The binder, a nanobody, covers a mostly helical surface on the RNase III domain of Ribonuclease 3 from Francisella philomiragia subsp. philomiragia. Hydrophobic side chains share this surface with several acidic ones.

Target sequence: YSRLYKILGYSFKNYTLLVRALTHRSKTKKNYERLEFLGDSILGFVIAEVLYMEFPDLAEGKLSQIRSKLVKGVTLANLALNFKLDEYIILGASEQGGHKREKILEDVFEAIIGAIYLDSD

Starting nanobody: EVQLQESGGGLVQAGGSLRLSCAASGSQELFFALGWYRQAPGKQREVVAVIFLFGFTIYVDSVKGRFTISRDNAKNTVYLQMNSLKPEDTAVYYCNVRILSLPYYEEWGKGTLVTVSS

The predicted pose of the binder on its target:
Amino acid sequence: YSRLYKILGYSFKNYTLLVRALTHRSKTKKNYERLEFLGDSILGFVIAEVLYMEFPDLAEGKLSQIRSKLVKGVTLANLALNFKLDEYIILGASEQGGHKREKILEDVFEAIIGAIYLDSD
Amino acid sequence: EVQLQESGGGLVQAGGSLRLSCAASGSQELFFALGWYRQAPGKQREVVAVIFLFGFTIYVDSVKGRFTISRDNAKNTVYLQMNSLKPEDTAVYYCNVRILSLPYYEEWGKGTLVTVSS
Repeated sequence: YSRLYKILGYSFKNYTLLVRALTHRSKTKKNYERLEFLGDSILGFVIAEVLYMEFPDLAEGKLSQIRSKLVKGVTLANLALNFKLDEYIILGASEQGGHKREKILEDVFEAIIGAIYLDSD
Repeated sequence: EVQLQESGGGLVQAGGSLRLSCAASGSQELFFALGWYRQAPGKQREVVAVIFLFGFTIYVDSVKGRFTISRDNAKNTVYLQMNSLKPEDTAVYYCNVRILSLPYYEEWGKGTLVTVSS
């Protein structure tokens, strides 16, 4: 995983967290779904904090519009492709060829955020 | 620990251009947001531009259309291209990174002076 660590700018201490974040439910019960749940919340919080702190004159409606654009599924999927995450996604037989599906890429990106959170500190 | 080094400041005539750079070193961190801030004498530090991990950018209104923030992930570097500079852009410019870690934290550069003469 040394190449992926360089692309991410983060090196996992517990590689099991990384492998789980990359694993679709079609492969095993120990997959990315719980990490995705956590990662979604962390991503939303970090974006909201930056917007709140740095743009104090923006109304809540504008803050919500900006946050929605930043966490839009196609946005996260494109980012996952830029990190080459499609090359590392682990799929079961029933999902083969789906490494570039938007929903899978979005979910894996969020799961990676959740995994980094748990692995750091 | 992440360390930030700004460069590219200096003296320039109004209407001119400068490119600021901020190189990050010290550890392999996931930089969730990078930003440029400025502080003019006697004023509070203000946001200039922020670029998020996924390339989305936000600018303060006074620099829209004149300034462009960008990042090079391979070099761990954030840039601020400043065009059509005005005397009111004179300030110390700081870069800032926000790191996805626990606890969530940010790191600041030491600053680089930009002086725009009329």

All structures and outcomes here are computed, so "better" and "worse" describe predicted interfaces that no experiment has tested. Residues are numbered sequentially along each chain, not by an antibody scheme, and every mutation is in the binder.

## Step 1: CDR2 and CDR3

Q: Binder F52 packs against target V50 and L70, R98 touches target V50 and forms a salt bridge with target E54, and S101 grazes target S120. What does F52→M + R98→K + S101→R do?

A: Predicted binding is about the same, so the start remains the best design so far. M52 adds target I47, K98 keeps the salt bridge, and R101 finds no steady partner. Preserving hydrophobicity at 52 and charge at 98 probably limits the effect.

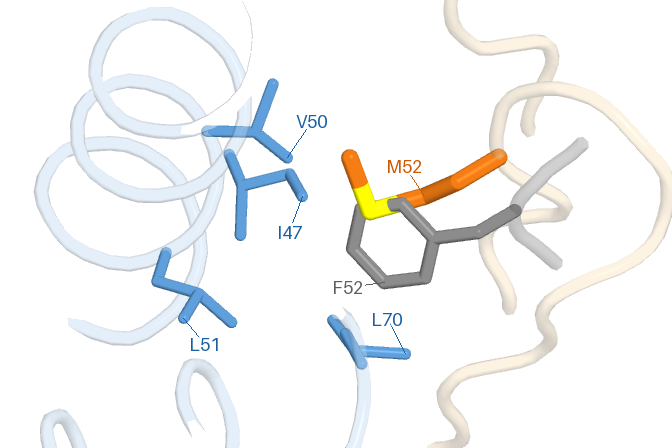
F52→M beside target I47, V50, L51 and L70, with the old side chain gray, the new one orange and target residues blue. In every panel, a dashed line is a polar contact in that particular model; some don't hold up in repeat predictions, and the text doesn't count them.

## Step 2: Arginine in CDR3

Q: Binder S101 only brushes target S120. What happens with S101→R alone?

A: The variant is predicted to bind about as well and is set aside. R101 rests against target D121 without a salt bridge, while binder R98 loses target V50, perhaps an even trade.

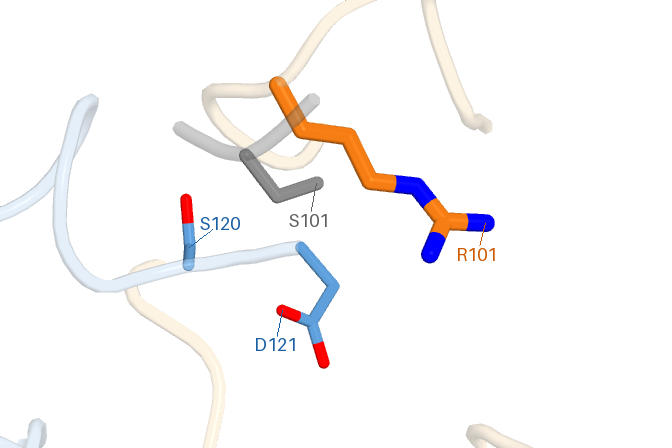
S101→R near target S120 and D121.

## Step 3: All three loops

Q: Binder E29 grazes target G9, F52 meets target V50 and L70, and L102 meets target Y117. How does E29→Y + F52→M + L102→V fare?

A: Predicted binding hardly moves, and nothing is kept. Y29 stays peripheral, M52 trades target L70 for I47, and V102 retains target Y117. These similar contacts may explain the tie, despite some packing lost elsewhere.

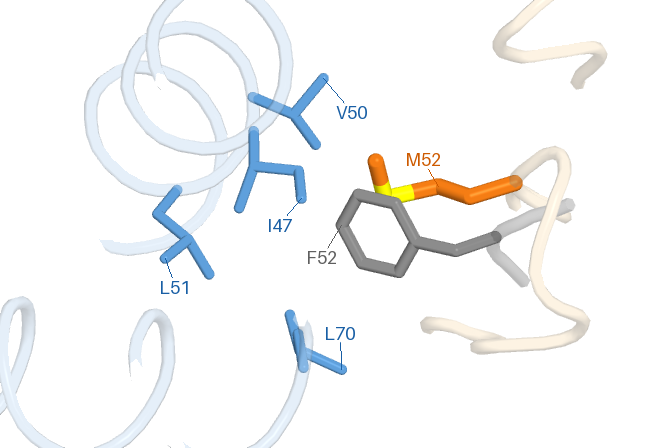
F52→M among target I47, V50, L51 and L70.

## Step 4: The CDR2 aromatics

Q: Binder F52 contacts target V50 and L70, F54 contacts target L79, and F56 also meets target L70. What follows from F52→Y + F54→W + F56→Y?

A: This design is predicted to bind worse and is dropped. It has no reliable modelled placement, so its contacts cannot be read. Larger, more polar rings may fit this hydrophobic patch poorly, but no single mutation can be blamed.

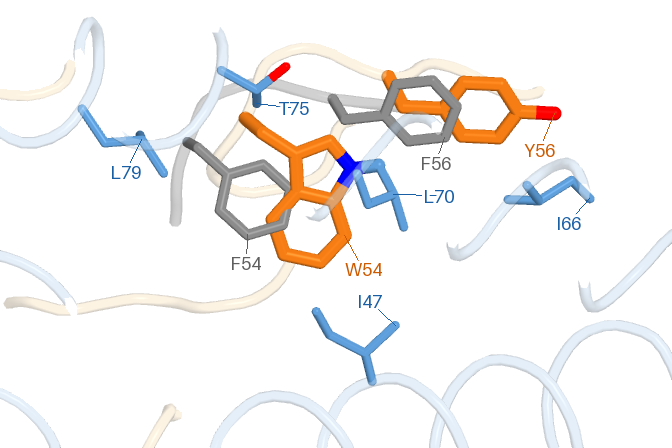
F54→W and F56→Y with target I47, I66, L70, T75 and L79.

## Step 5: Aspartate at 100

Q: Binder L100 lightly touches target I42, V46, I113 and I116. What does L100→D do?

A: The variant is predicted to bind worse, so leucine stays. No dependable pose emerges. A likely cause is the cost of stripping water from a charged group among hydrophobic neighbours, however light the original contacts.

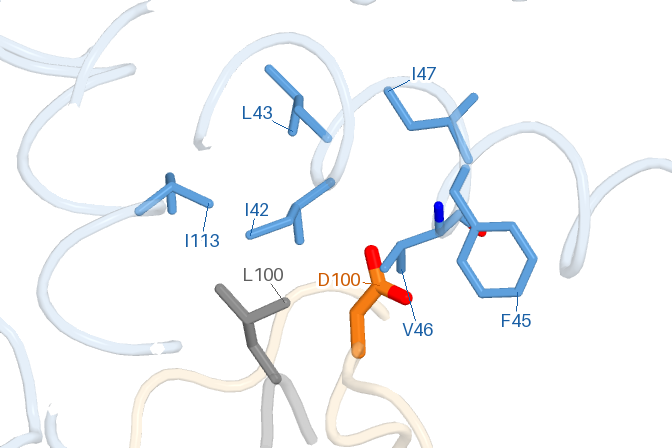
L100→D laid onto the earlier pose, near target I42, L43, V46 and I113.

## Step 6: Positions 50, 102 and 103

Q: Binder V50 and P103 have no steady partners, while L102 leans on target Y117. How does V50→I + L102→D + P103→A compare?

A: Predicted binding is level with the start, which is retained. I50 reaches target E54, D102 lets go of target Y117, and A103 grazes target E49. Binder F56 and I58 gain packing while F54 and Y104 lose some, so the changes plausibly cancel.

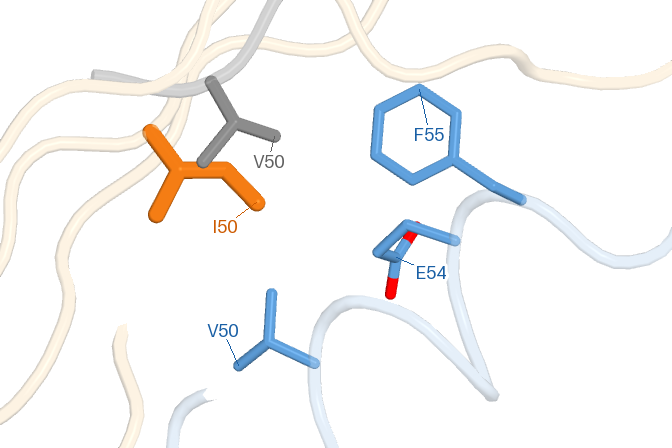
Binder V50→I beside target V50, E54 and F55.

## Step 7: Asparagine at 104

Q: Binder Y104 lies against target E49. What comes of Y104→N?

A: It is predicted to bind much as before and is not kept. N104 only skims target E49, while binder F32 picks up target V50. The tyrosine ring seems dispensable.

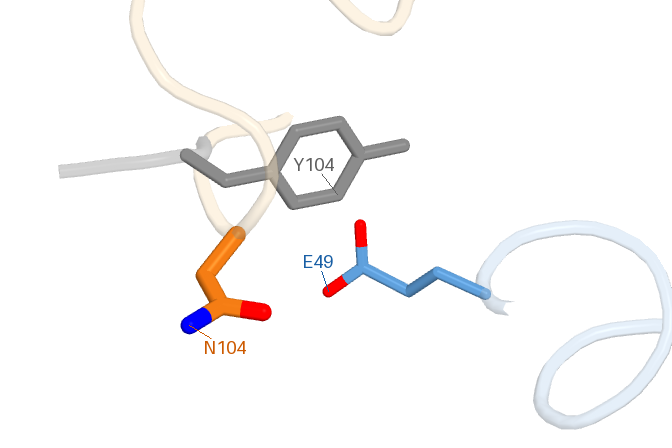
Y104→N near target E49, with the old binder laid onto the new pose.

## Step 8: CDR1 and CDR2

Q: Binder Q28 hydrogen-bonds to target S11, and F52 sits against target V50 and L70. What does Q28→N + F52→I bring?

A: The pair is predicted to bind better and gives the best design so far. N28 has no steady contact, I52 keeps target V50, and binder L53 now meets target L43. A smaller, branched residue at 52 may help CDR2 settle, though neither mutation is tested alone.

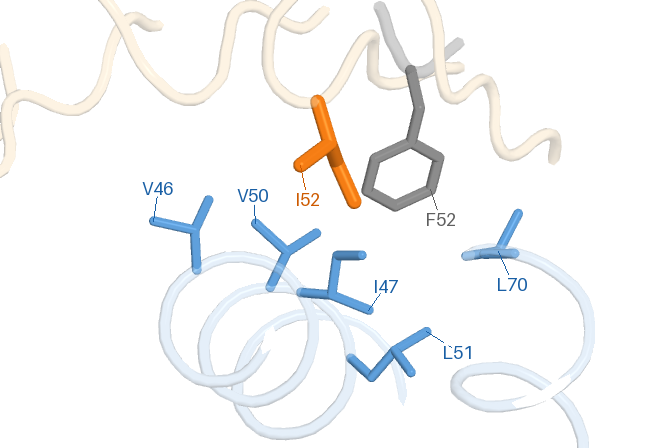
F52→I among target V46, I47, V50, L51 and L70.

## Step 9: Threonine at 104

Q: In this new background, binder Y104 just grazes target E49. Does Y104→T matter?

A: Predicted binding is essentially unchanged, so tyrosine remains. T104 packs against target E49 and hydrogen-bonds to it, and binder F32 gains target V50. The new bond may merely replace one with water.

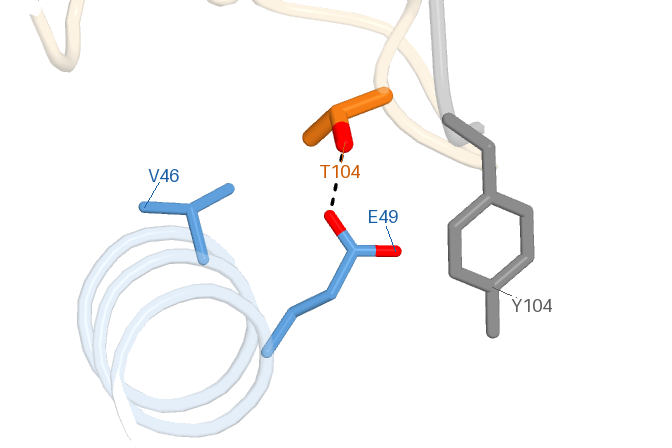
Y104→T near target V46 and E49, with the old binder laid onto the new pose.

## Step 10: Two charges and a valine

Q: Binder L30 contacts target I116, G55 brushes target L79, and I58 contacts target F55. How does L30→R + G55→E + I58→V fare?

A: The combination is predicted to bind worse and is discarded. R30 adds target Y10 and a hydrogen bond to target S120, E55 presses on target L79, and V58 adds target L51. These gains do not explain the result, but placing charges against hydrophobic residues may be costly.

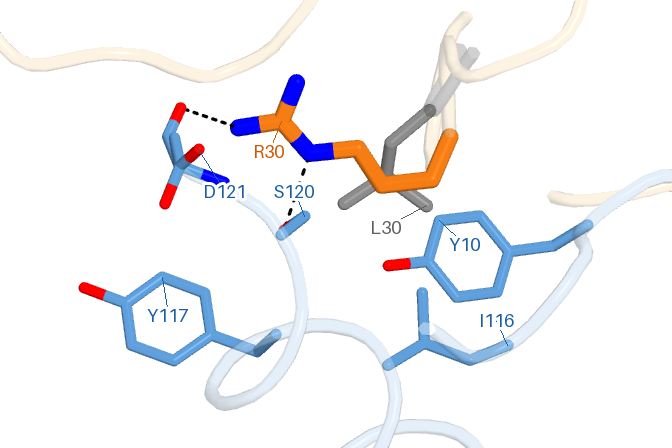
L30→R with target Y10, I116, Y117, S120 and D121.

## Step 11: Glycine at 98

Q: Binder R98 lies against target E54 and forms a salt bridge with it. What happens with R98→G?

A: The design is predicted to bind worse, and arginine stays. The variant's placement is uncertain. Since lysine is tolerated in step 1, losing the positive charge is a plausible cause, although glycine could also loosen CDR3.

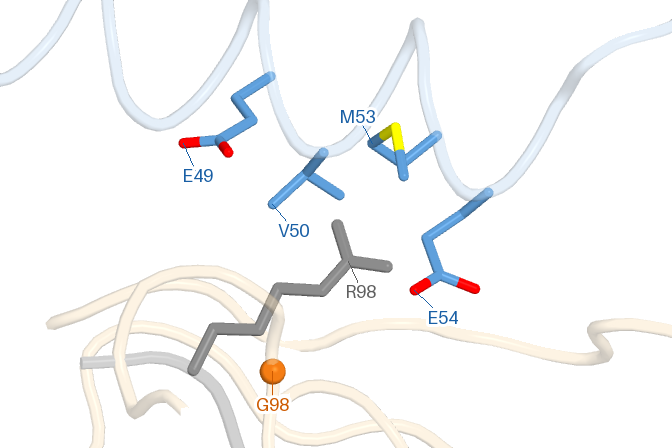
R98→G beside target E49, V50, M53 and E54.

## Step 12: Aspartate at 54

Q: Binder F54 now nestles against target F83 and F109. What is the effect of F54→D?

A: It is predicted to bind worse and is rejected. D54 only skims target L79 and F83, and binder V47 and L53 lose target F55 and L43, respectively. A short, charged side chain probably cannot replace hydrophobic packing against aromatic rings.

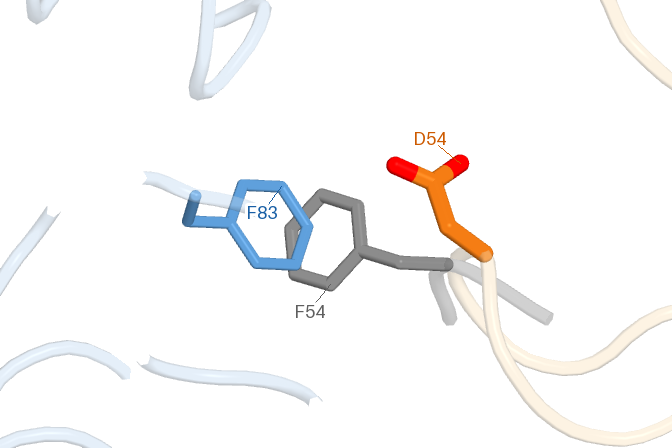
F54→D near target F83, with the old binder laid onto the new pose.

## Step 13: Positions 29, 52 and 58

Q: Binder E29 brushes target G9 and Y10, I52 meets target V50, and I58 meets target F55. What does E29→I + I52→F + I58→W do?

A: This variant is predicted to bind far worse and is dropped. It yields no trustworthy pose. The two bigger rings may crowd CDR2, but their effects cannot be separated from that of I29.

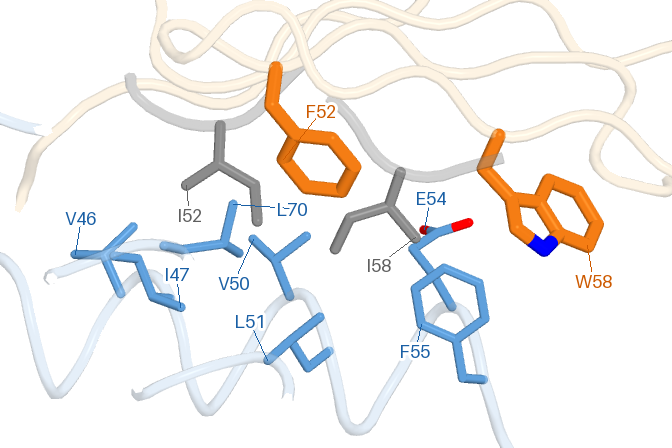
I52→F and I58→W with target I47, V50, L51, F55 and L70.

## Step 14: Positions 54, 56 and 101

Q: Binder F54 contacts target F83 and F109, F56 contacts target L70, and S101 grazes target D121. How does F54→L + F56→I + S101→R compare?

A: It is predicted to bind far better and becomes the best design so far. The pose shifts: L54 adds target I116, I56 adds target I47, and R101 brushes target Y117 and D121. Binder L30 and F31 gain packing, while F32 loses target V46 and L100 loses target I42. S101→R alone makes little difference in step 2, which suggests, without proving, that the smaller aliphatic pair seats better against the helices.

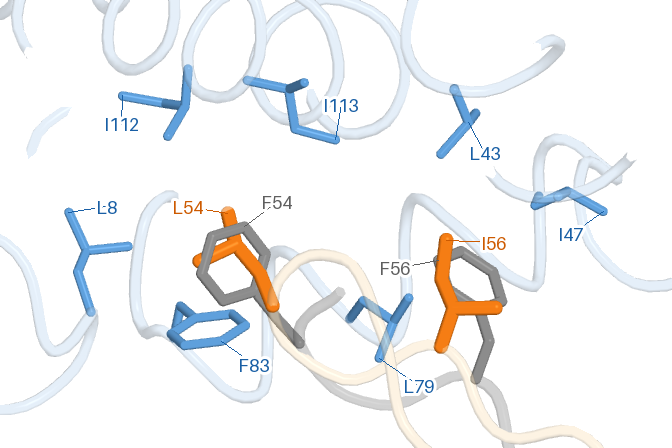
F54→L and F56→I among target L43, I47, L79, F83 and I113.

## Step 15: Lysine in CDR1

Q: Binder F32 now lacks a steady target contact. What comes of F32→K?

A: The mutation is predicted to improve binding and joins the best design so far. K32 lies along target V46 and forms a salt bridge with target E49. Binder N28 gains target Y10 and S11, while L30 and F31 give up their recent gains. Lysine likely suits this spot because its hydrocarbon stem covers the valine while its charged tip reaches the acid.

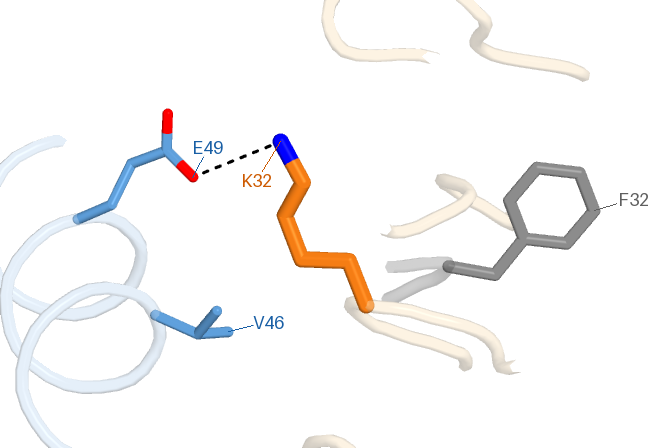
F32→K beside target V46 and E49.

## Step 16: Arginine and serine in CDR2

Q: Binder I52 packs against target V46, I47 and V50, and G55 skims target L79. What follows from I52→R + G55→S?

A: The pair is predicted to bind far worse and is not kept. No reliable pose is found. Burying arginine in a hydrophobic patch is the likely problem, though serine may also restrict the loop.

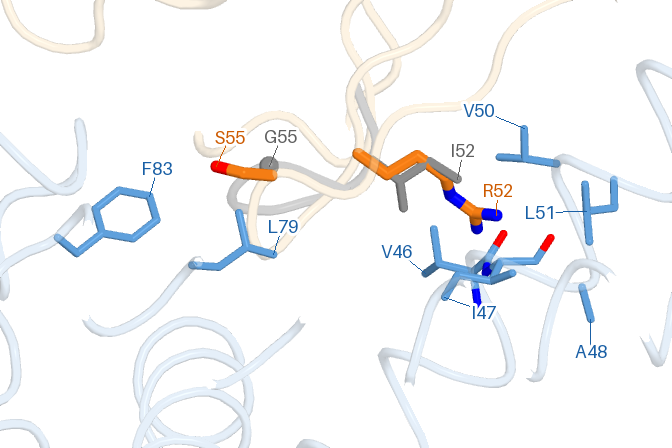
I52→R and G55→S laid onto the earlier pose, near target V46, I47, V50 and L79.

## The resulting design

The overall best comes from step 15 and is predicted to bind far better than the start, with a confidently modelled interface. It carries Q28→N + F32→K + F52→I + F54→L + F56→I + S101→R.

Final sequence: EVQLQESGGGLVQAGGSLRLSCAASGSNELFKALGWYRQAPGKQREVVAVIILLGITIYVDSVKGRFTISRDNAKNTVYLQMNSLKPEDTAVYYCNVRILRLPYYEEWGKGTLVTVSS

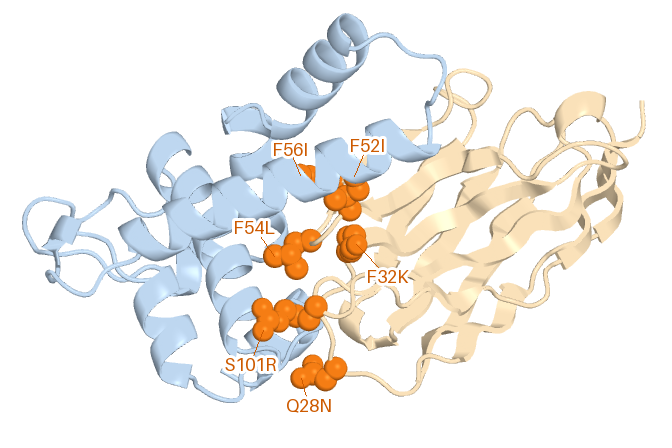
The final complex, with the target pale blue, the binder pale orange and side chains that differ from the start as orange spheres.

The predictions favor medium-sized aliphatic side chains in CDR2. Binder I52, L53, L54, I56 and I58 cover the hydrophobic surface that includes target L43, V46, I47, L70, F83 and I113. Binder L30 and L100 extend that packing to target I116, I42 and Y117.

Around this core, they favor polar groups with matching partners. Binder K32 pairs with target E49, and hydrogen bonds join binder Y37 to target E54, R101 to target Y117, and N28 and N73 to the target backbone. A positive residue at 98 also seems worth keeping, although its salt bridge is not among the final contacts.

The predictions disfavor aspartate at binder 54 or 100 and glycine at 98. With less certainty, because those mutations come in groups, they also argue against bulkier CDR2 aromatics and against charges at 30, 52 or 55.